Learning nanobody design against an alkyl sulfatase C-terminal domain-containing protein

The target is the alkyl sulfatase C-terminal domain-containing protein of Candidatus Arthromitus sp. SFB-turkey.

Target sequence, possibly a single domain: MEFYSNSKVLPLDMLLDGLVEKFNPENAKGLDITYKFMFEGYDPIYLEVKNQTAKLLPKSEIPEKVDTTLITTHETWHKISFNQLSGEDAIMNGLITCEGNFRNFASMPKIFDKEI

Starting nanobody, numbered sequentially along its chain: QVQLQESGGGTVQPGGSLKLSCSAAPESVSILAVMGWFRQAPGQEREFVAGILLSIDKAYYADSVKGRFTISRDNAMNAVYLQMNSVKAEDTAVYYCAAQRRVTPGSGRRGFDYWGQGTQVTVSS

Predicted complex (target, then binder):
Amino acid sequence: MEFYSNSKVLPLDMLLDGLVEKFNPENAKGLDITYKFMFEGYDPIYLEVKNQTAKLLPKSEIPEKVDTTLITTHETWHKISFNQLSGEDAIMNGLITCEGNFRNFASMPKIFDKEI
Amino acid sequence: QVQLQESGGGTVQPGGSLKLSCSAAPESVSILAVMGWFRQAPGQEREFVAGILLSIDKAYYADSVKGRFTISRDNAMNAVYLQMNSVKAEDTAVYYCAAQRRVTPGSGRRGFDYWGQGTQVTVSS
Repeated sequence: MEFYSNSKVLPLDMLLDGLVEKFNPENAKGLDITYKFMFEGYDPIYLEVKNQTAKLLPKSEIPEKVDTTLITTHETWHKISFNQLSGEDAIMNGLITCEGNFRNFASMPKIFDKEI
Repeated sequence: QVQLQESGGGTVQPGGSLKLSCSAAPESVSILAVMGWFRQAPGQEREFVAGILLSIDKAYYADSVKGRFTISRDNAMNAVYLQMNSVKAEDTAVYYCAAQRRVTPGSGRRGFDYWGQGTQVTVSS
């Protein structure tokens, strides 16, 4: 059993807002992707990449479709966001499960590559 | 290198208020993505308290301090403040200012890169 300190883990809303700020419209031409994030202990969170924009949907909004579902934990996503764990290693070690179109997950580093 | 200077710690009564300050050199702030506060009580792990995502100037709080603490930023002074109101005994800790560098594409692992020395806050009757 691994023990991780939550003292250095940023709030999930802060991590996801940061991800949106890294969105690069130049790398998202023609994309129409809805991501569903399922974090243990949280309600589903939806990220929509469409018309060269990216936004987190408000809790009251139900998306018309979901292309890719990512099932993980707050702590795992924090590590991925900070390059402390690669997406590949997270999949291989069962720390994240990807359902639907895997290419949408694999392309996230390119879509969200803007320096913030 | 970013250097963070903390001030404002001290003793405060339960229900009272205290304001912490953290400053960085102006050129240093341009390379930062996040500035914020962590705390560590004796025998406890260091925990997130509050932070600002600098690109959008948005504040974030740990659940334990929401509604009581306010983080703010002074653009002219390159300083971040933590206003602590309605303090409780459980807020007793060493408070650390911390900052995270902006991440460029292809750069290595990042966490909080810079830390202050810490300032003691003691809540006592």

All structures and binding effects here are computed predictions, not measurements.

Problem: Would Y60W+P105Y give me a better predicted binder than the starting nanobody, my parent sequence?

Solution: No, a far worse one. Binder Y60 in CDR2 lies against target D13, M14 and D17 and hydrogen-bonds to D17, while P105 in CDR3 grazes target D113. The mutant cannot be placed reliably, and either larger ring might be responsible.

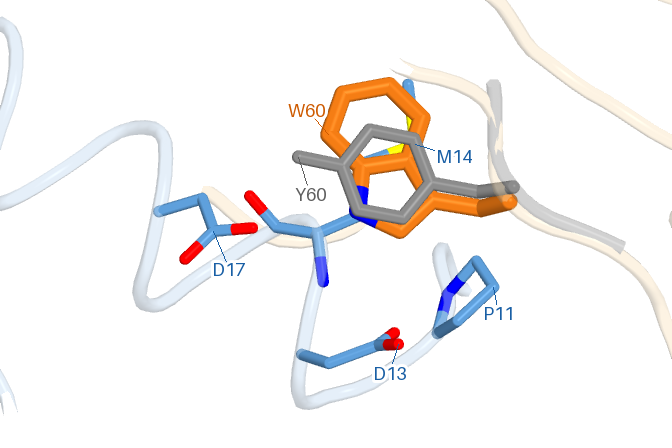
Y60W overlaid on the parent's pose, with the old side chain gray, the new orange, and target P11, D13, M14 and D17 blue. These views use one predicted model apiece and draw its polar contacts as dashes; the text follows the consensus of the predictions, so the two can differ.

Problem: True or false: G111N+F112M, in CDR3, changes predicted binding very little.

Solution: True. Binder G111 brushes target F82 and binder F112 rests on target L10, but neither replacement keeps a steady contact. The nanobody shifts, bringing its V34 against target L10 and its R46 against target K8, which may compensate. The parent sequence stays.

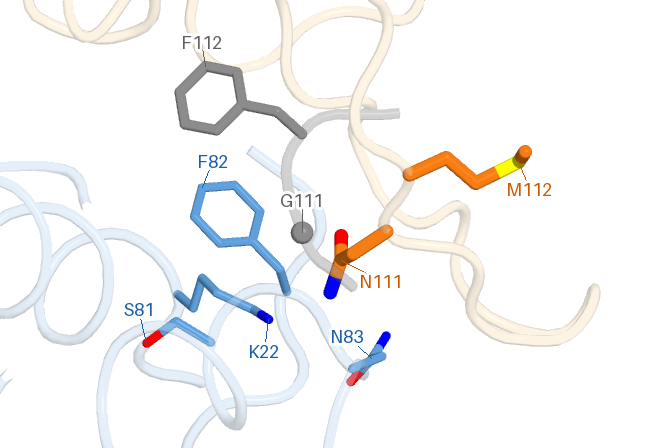
G111N+F112M near target K22, S81, F82 and N83, with the parent overlaid on the new pose.

Problem: Would Y60F+T104Y+S107K be expected to raise or lower binding?

Solution: Lower it sharply, most likely. Phenylalanine lacks the hydroxyl that binder Y60 offers target D17, while T104 and S107 in CDR3 originally just skim target E115 and N83. With no trustworthy model of the mutant complex, no single replacement can be blamed.

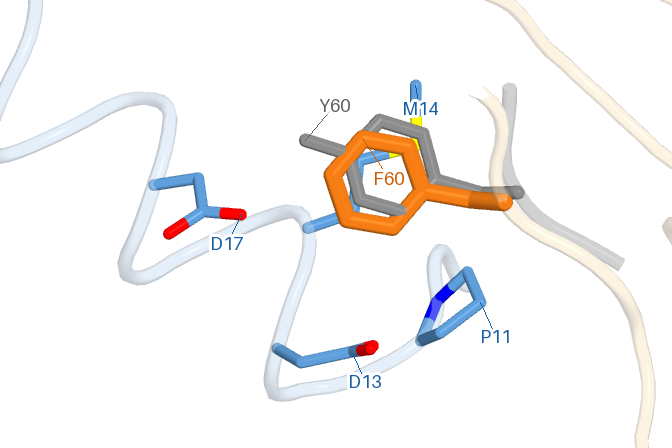
Y60F beside target P11, D13, M14 and D17.

Problem: Would ordering Y60H+T104I+G108T give me a better predicted binder?

Solution: No, a much worse one, with no dependable placement. Histidine offers target M14 a smaller, more polar ring, and replacing binder G108, which brushes target N83, may restrict CDR3. Both explanations are inferences.

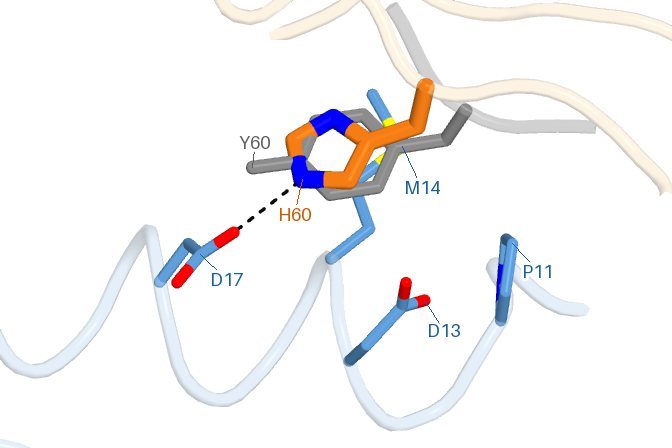
Y60H beside target P11, D13, M14 and D17.

Problem: True or false: I52E+Y60D changes binding very little.

Solution: False; predicted binding deteriorates greatly, and no convincing pose emerges. In the parent sequence, I52 lightly touches target M14 and Y60 lies over target D13 and D17. Adding acids to CDR2 plausibly repels this acidic patch.

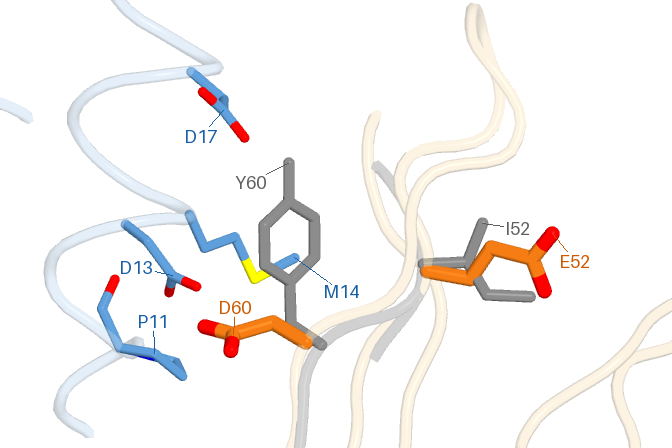
I52E+Y60D overlaid on the parent's pose, near target P11, D13, M14 and D17.

Problem: Should S55Y+R102S raise or lower binding?

Solution: Lower it steeply, the prediction says. Binder S55 in CDR2 hardly reaches target E21, whereas R102 in CDR3 lies against target E115 and I116 and forms a salt bridge with E115. Losing that long, positive side chain is a plausible cause, though the mutant's pose is uncertain.

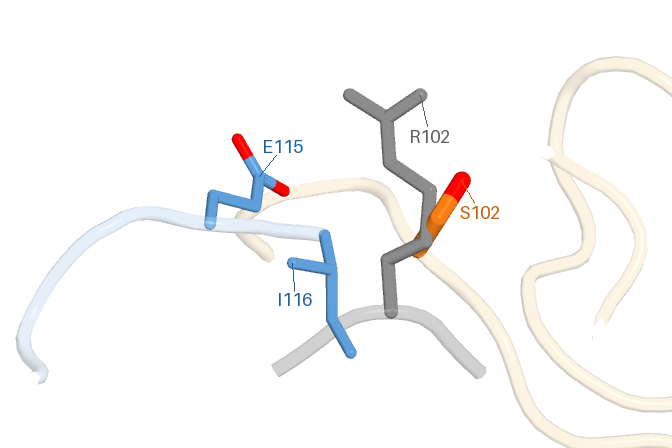
R102S overlaid on the parent's pose, near target E115 and I116.

Problem: Would Q100E+T104G give me a better predicted binder than I have now?

Solution: Yes, a better binder, which becomes the parent sequence. In CDR3, E100 loses the faint contact Q100 makes with target F82, and G104 grazes target D113 as well as E115. These marginal contacts do not explain the gain.

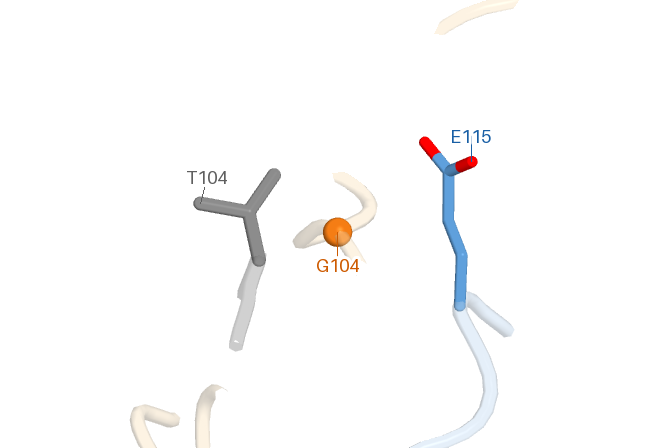
T104G beside target E115.

Problem: True or false: compared with the parent sequence, R102K+V103T changes binding very little.

Solution: False; predicted binding improves, and both replacements carry forward. Binder K102 keeps the positive charge and the packing against target I116. Where binder V103 only skims target K22, E115 and I116, T103 forms a backbone-to-backbone hydrogen bond with I116. Binder R109 also takes over from R110 and F112 against target F82, so CDR3 may be settling into a better fit.

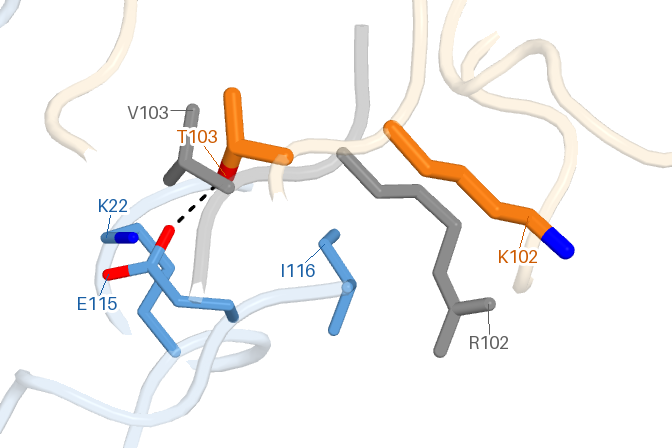
R102K+V103T beside target K22, E115 and I116.

Problem: Would Y60T+T103I be expected to raise or lower binding?

Solution: Lower it greatly, most likely. Threonine is probably too short to cover target D13, M14 and D17 as binder Y60 does. The mutant has no reliable pose, so the fate of the backbone bond to target I116 is unknown.

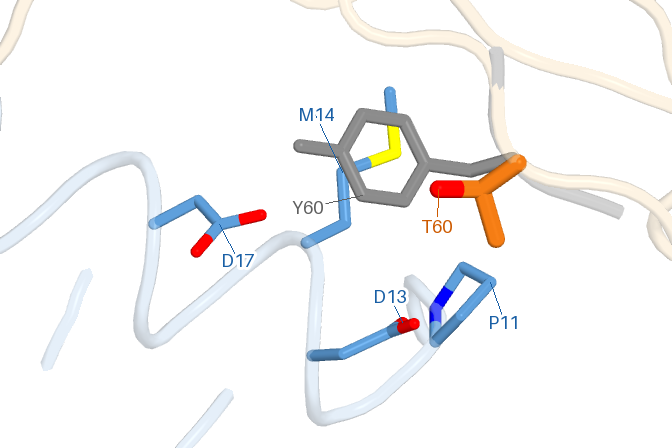
Y60T beside target P11, D13, M14 and D17.

Problem: Would ordering V34I+Y60I+E100V get me a better predicted binder?

Solution: No, a far worse one that cannot be confidently positioned. In the parent sequence, V34 in CDR1 meets target M14, and E100 now rests against target F82. Losing the aromatic ring at binder position 60 may be costly, but the other replacements could contribute.

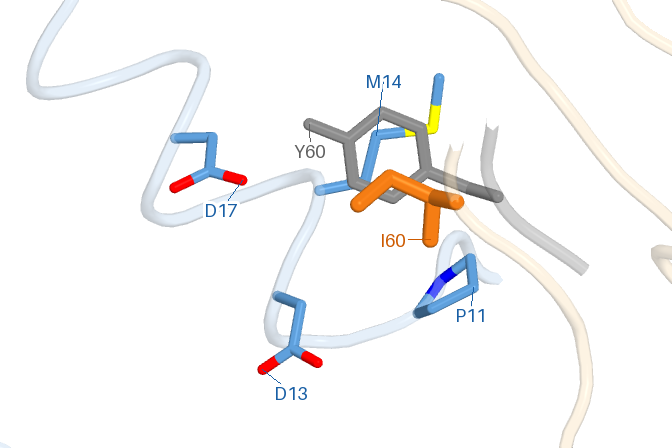
Y60I beside target P11, D13, M14 and D17.

Problem: True or false: E100Q+T103V leaves binding nearly unchanged.

Solution: False; predicted binding deteriorates with these starting residues restored. Binder Q100 only brushes target F82, where E100 packs. Binder V103 keeps the backbone bond to target I116, so that bond does not require threonine. Looser packing or the missing hydroxyl might explain the decline.

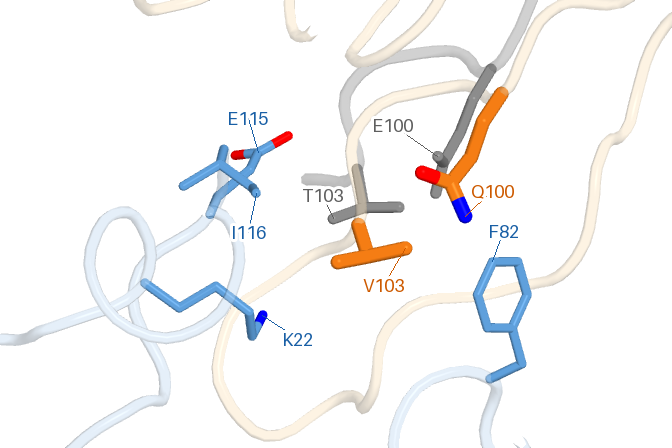
E100Q+T103V beside target K22, F82, E115 and I116.

Problem: Should S30R+V34A+S55Y raise or lower predicted binding?

Solution: Raise it, most likely, making this mutant the parent sequence. Binder position 30 in CDR1 has no steady contact before or after, A34 gives up target M14, and Y55 trades serine's hydrogen bond to target E21 for light contact with E21 and K114. Elsewhere, binder L53 gains target M14, the G106 backbone bonds to target K22, and S107 meets target P109. The benefit may therefore be indirect, and no replacement earns it alone.

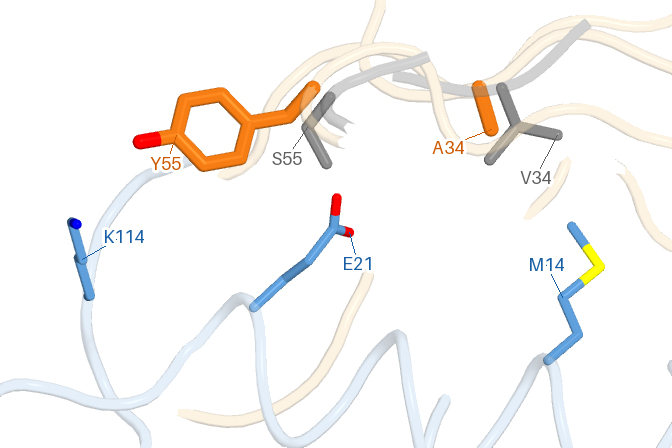
V34A+S55Y beside target M14, E21 and K114.

Problem: Would Y60F+T103S+G106V give me a better predicted binder?

Solution: No, an equivalent one, so the parent sequence stays. Binder F60 loses the hydrogen bond to target D17 but still covers D13, M14 and D17. Binder S103 keeps threonine's bond to target K22 and adds a backbone bond to I116. Binder V106 preserves glycine's backbone bonds to target K22 and D113, and the binder's I56 backbone gains one to target E21. The Y60 hydroxyl seems dispensable here, although the new bonds may offset its loss.

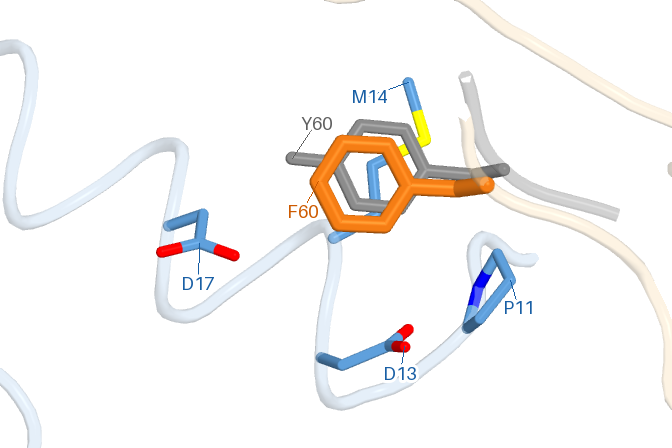
Y60F beside target P11, D13, M14 and D17.

Problem: True or false: L53F+T103N+S107D changes binding very little.

Solution: False; predicted binding deteriorates severely. Binder L53 in CDR2 fits against target M14, D17 and E21, whereas F53 meets M14 and G18 in a shifted pose. Binder N103 loses the hydrogen bond to target K22, and D107 loses hold of target N83 and P109. Binder Y55 replaces K102 against target I116, and G106 loses its backbone bonds. Extra bulk or the new charge may be dislodging CDR3.

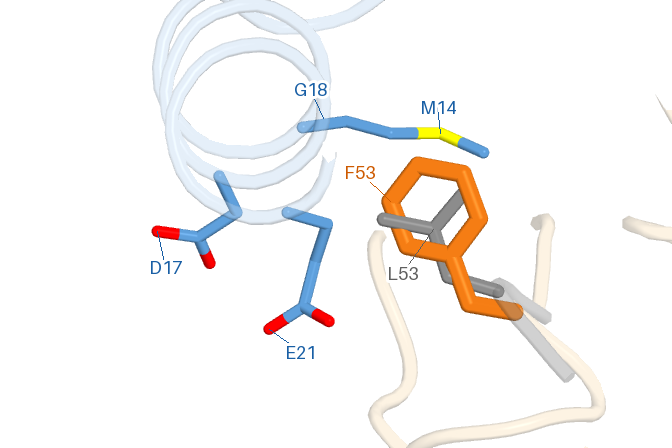
L53F beside target M14, D17, G18 and E21.

Problem: Would G106K+S107A+R109N be expected to raise or lower binding?

Solution: Lower it by a wide margin, most likely. Binder R109 lies against target G18 and F82, bonds to the backbones of G18 and S81, and forms a salt bridge with E21, while N109 merely rests on target N83. Binder K106 and A107 lose their predecessors' backbone bonds, and T103 and P105 release target K22 and E115. Binder R110 takes over the bonds to target G18 and E21, apparently too little to compensate.

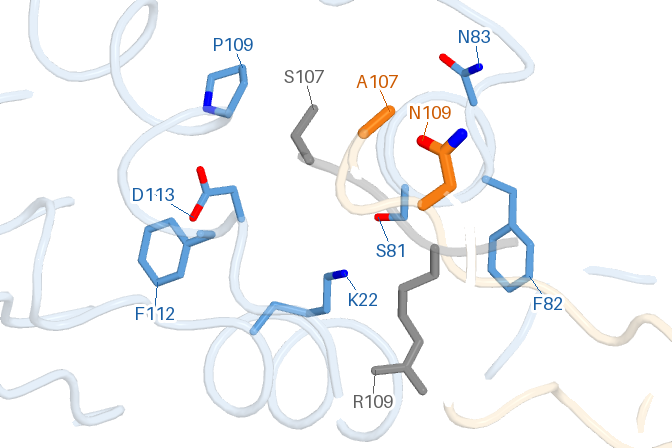
S107A+R109N beside target K22, S81, F82, N83, P109, F112 and D113.

The best design carries S30R+V34A+S55Y+Q100E+R102K+V103T+T104G, has a confidently modelled interface, and is predicted to bind far better than the start: QVQLQESGGGTVQPGGSLKLSCSAAPESVRILAAMGWFRQAPGQEREFVAGILLYIDKAYYADSVKGRFTISRDNAMNAVYLQMNSVKAEDTAVYYCAAERKTGPGSGRRGFDYWGQGTQVTVSS

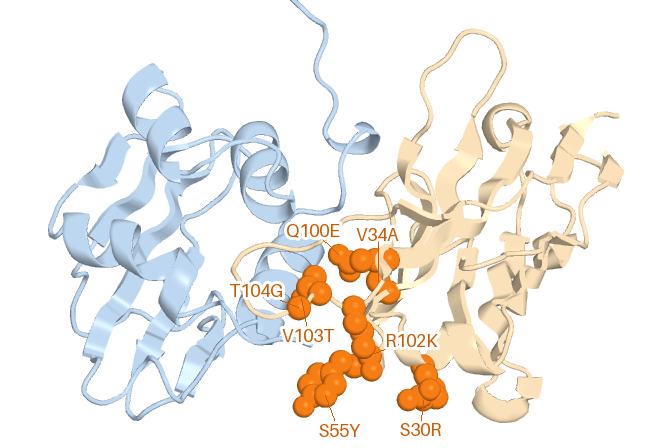
The final complex, with the target pale blue, the binder pale orange, and side chains that differ from the start as orange spheres.

The predictions favor a binder that covers the target's helical surface from D13 to E21 with an aromatic ring at 60 (tyrosine, or phenylalanine in one setting), aliphatic L53 and I56, and positive K58 opposite target D17. Nearby, binder F48 and F112 cover target L10 and M14, and binder E45 pairs with target K8.

In CDR3, they favor E100 with G104, a long positive side chain at 102 against target I116, and a small hydroxyl-bearing one at 103 for target K22. The binder backbone from 106 to 108 is best left able to bond with target K22, N83 and D113, with arginine at 109 reaching target E21 and F82.

They disfavor mutants that put acids in CDR2, enlarge L53, move position 60 away from tyrosine or phenylalanine, or strip the positive side chain from 102 or 109. Because every mutant combines replacements, these preferences for individual positions remain inferences.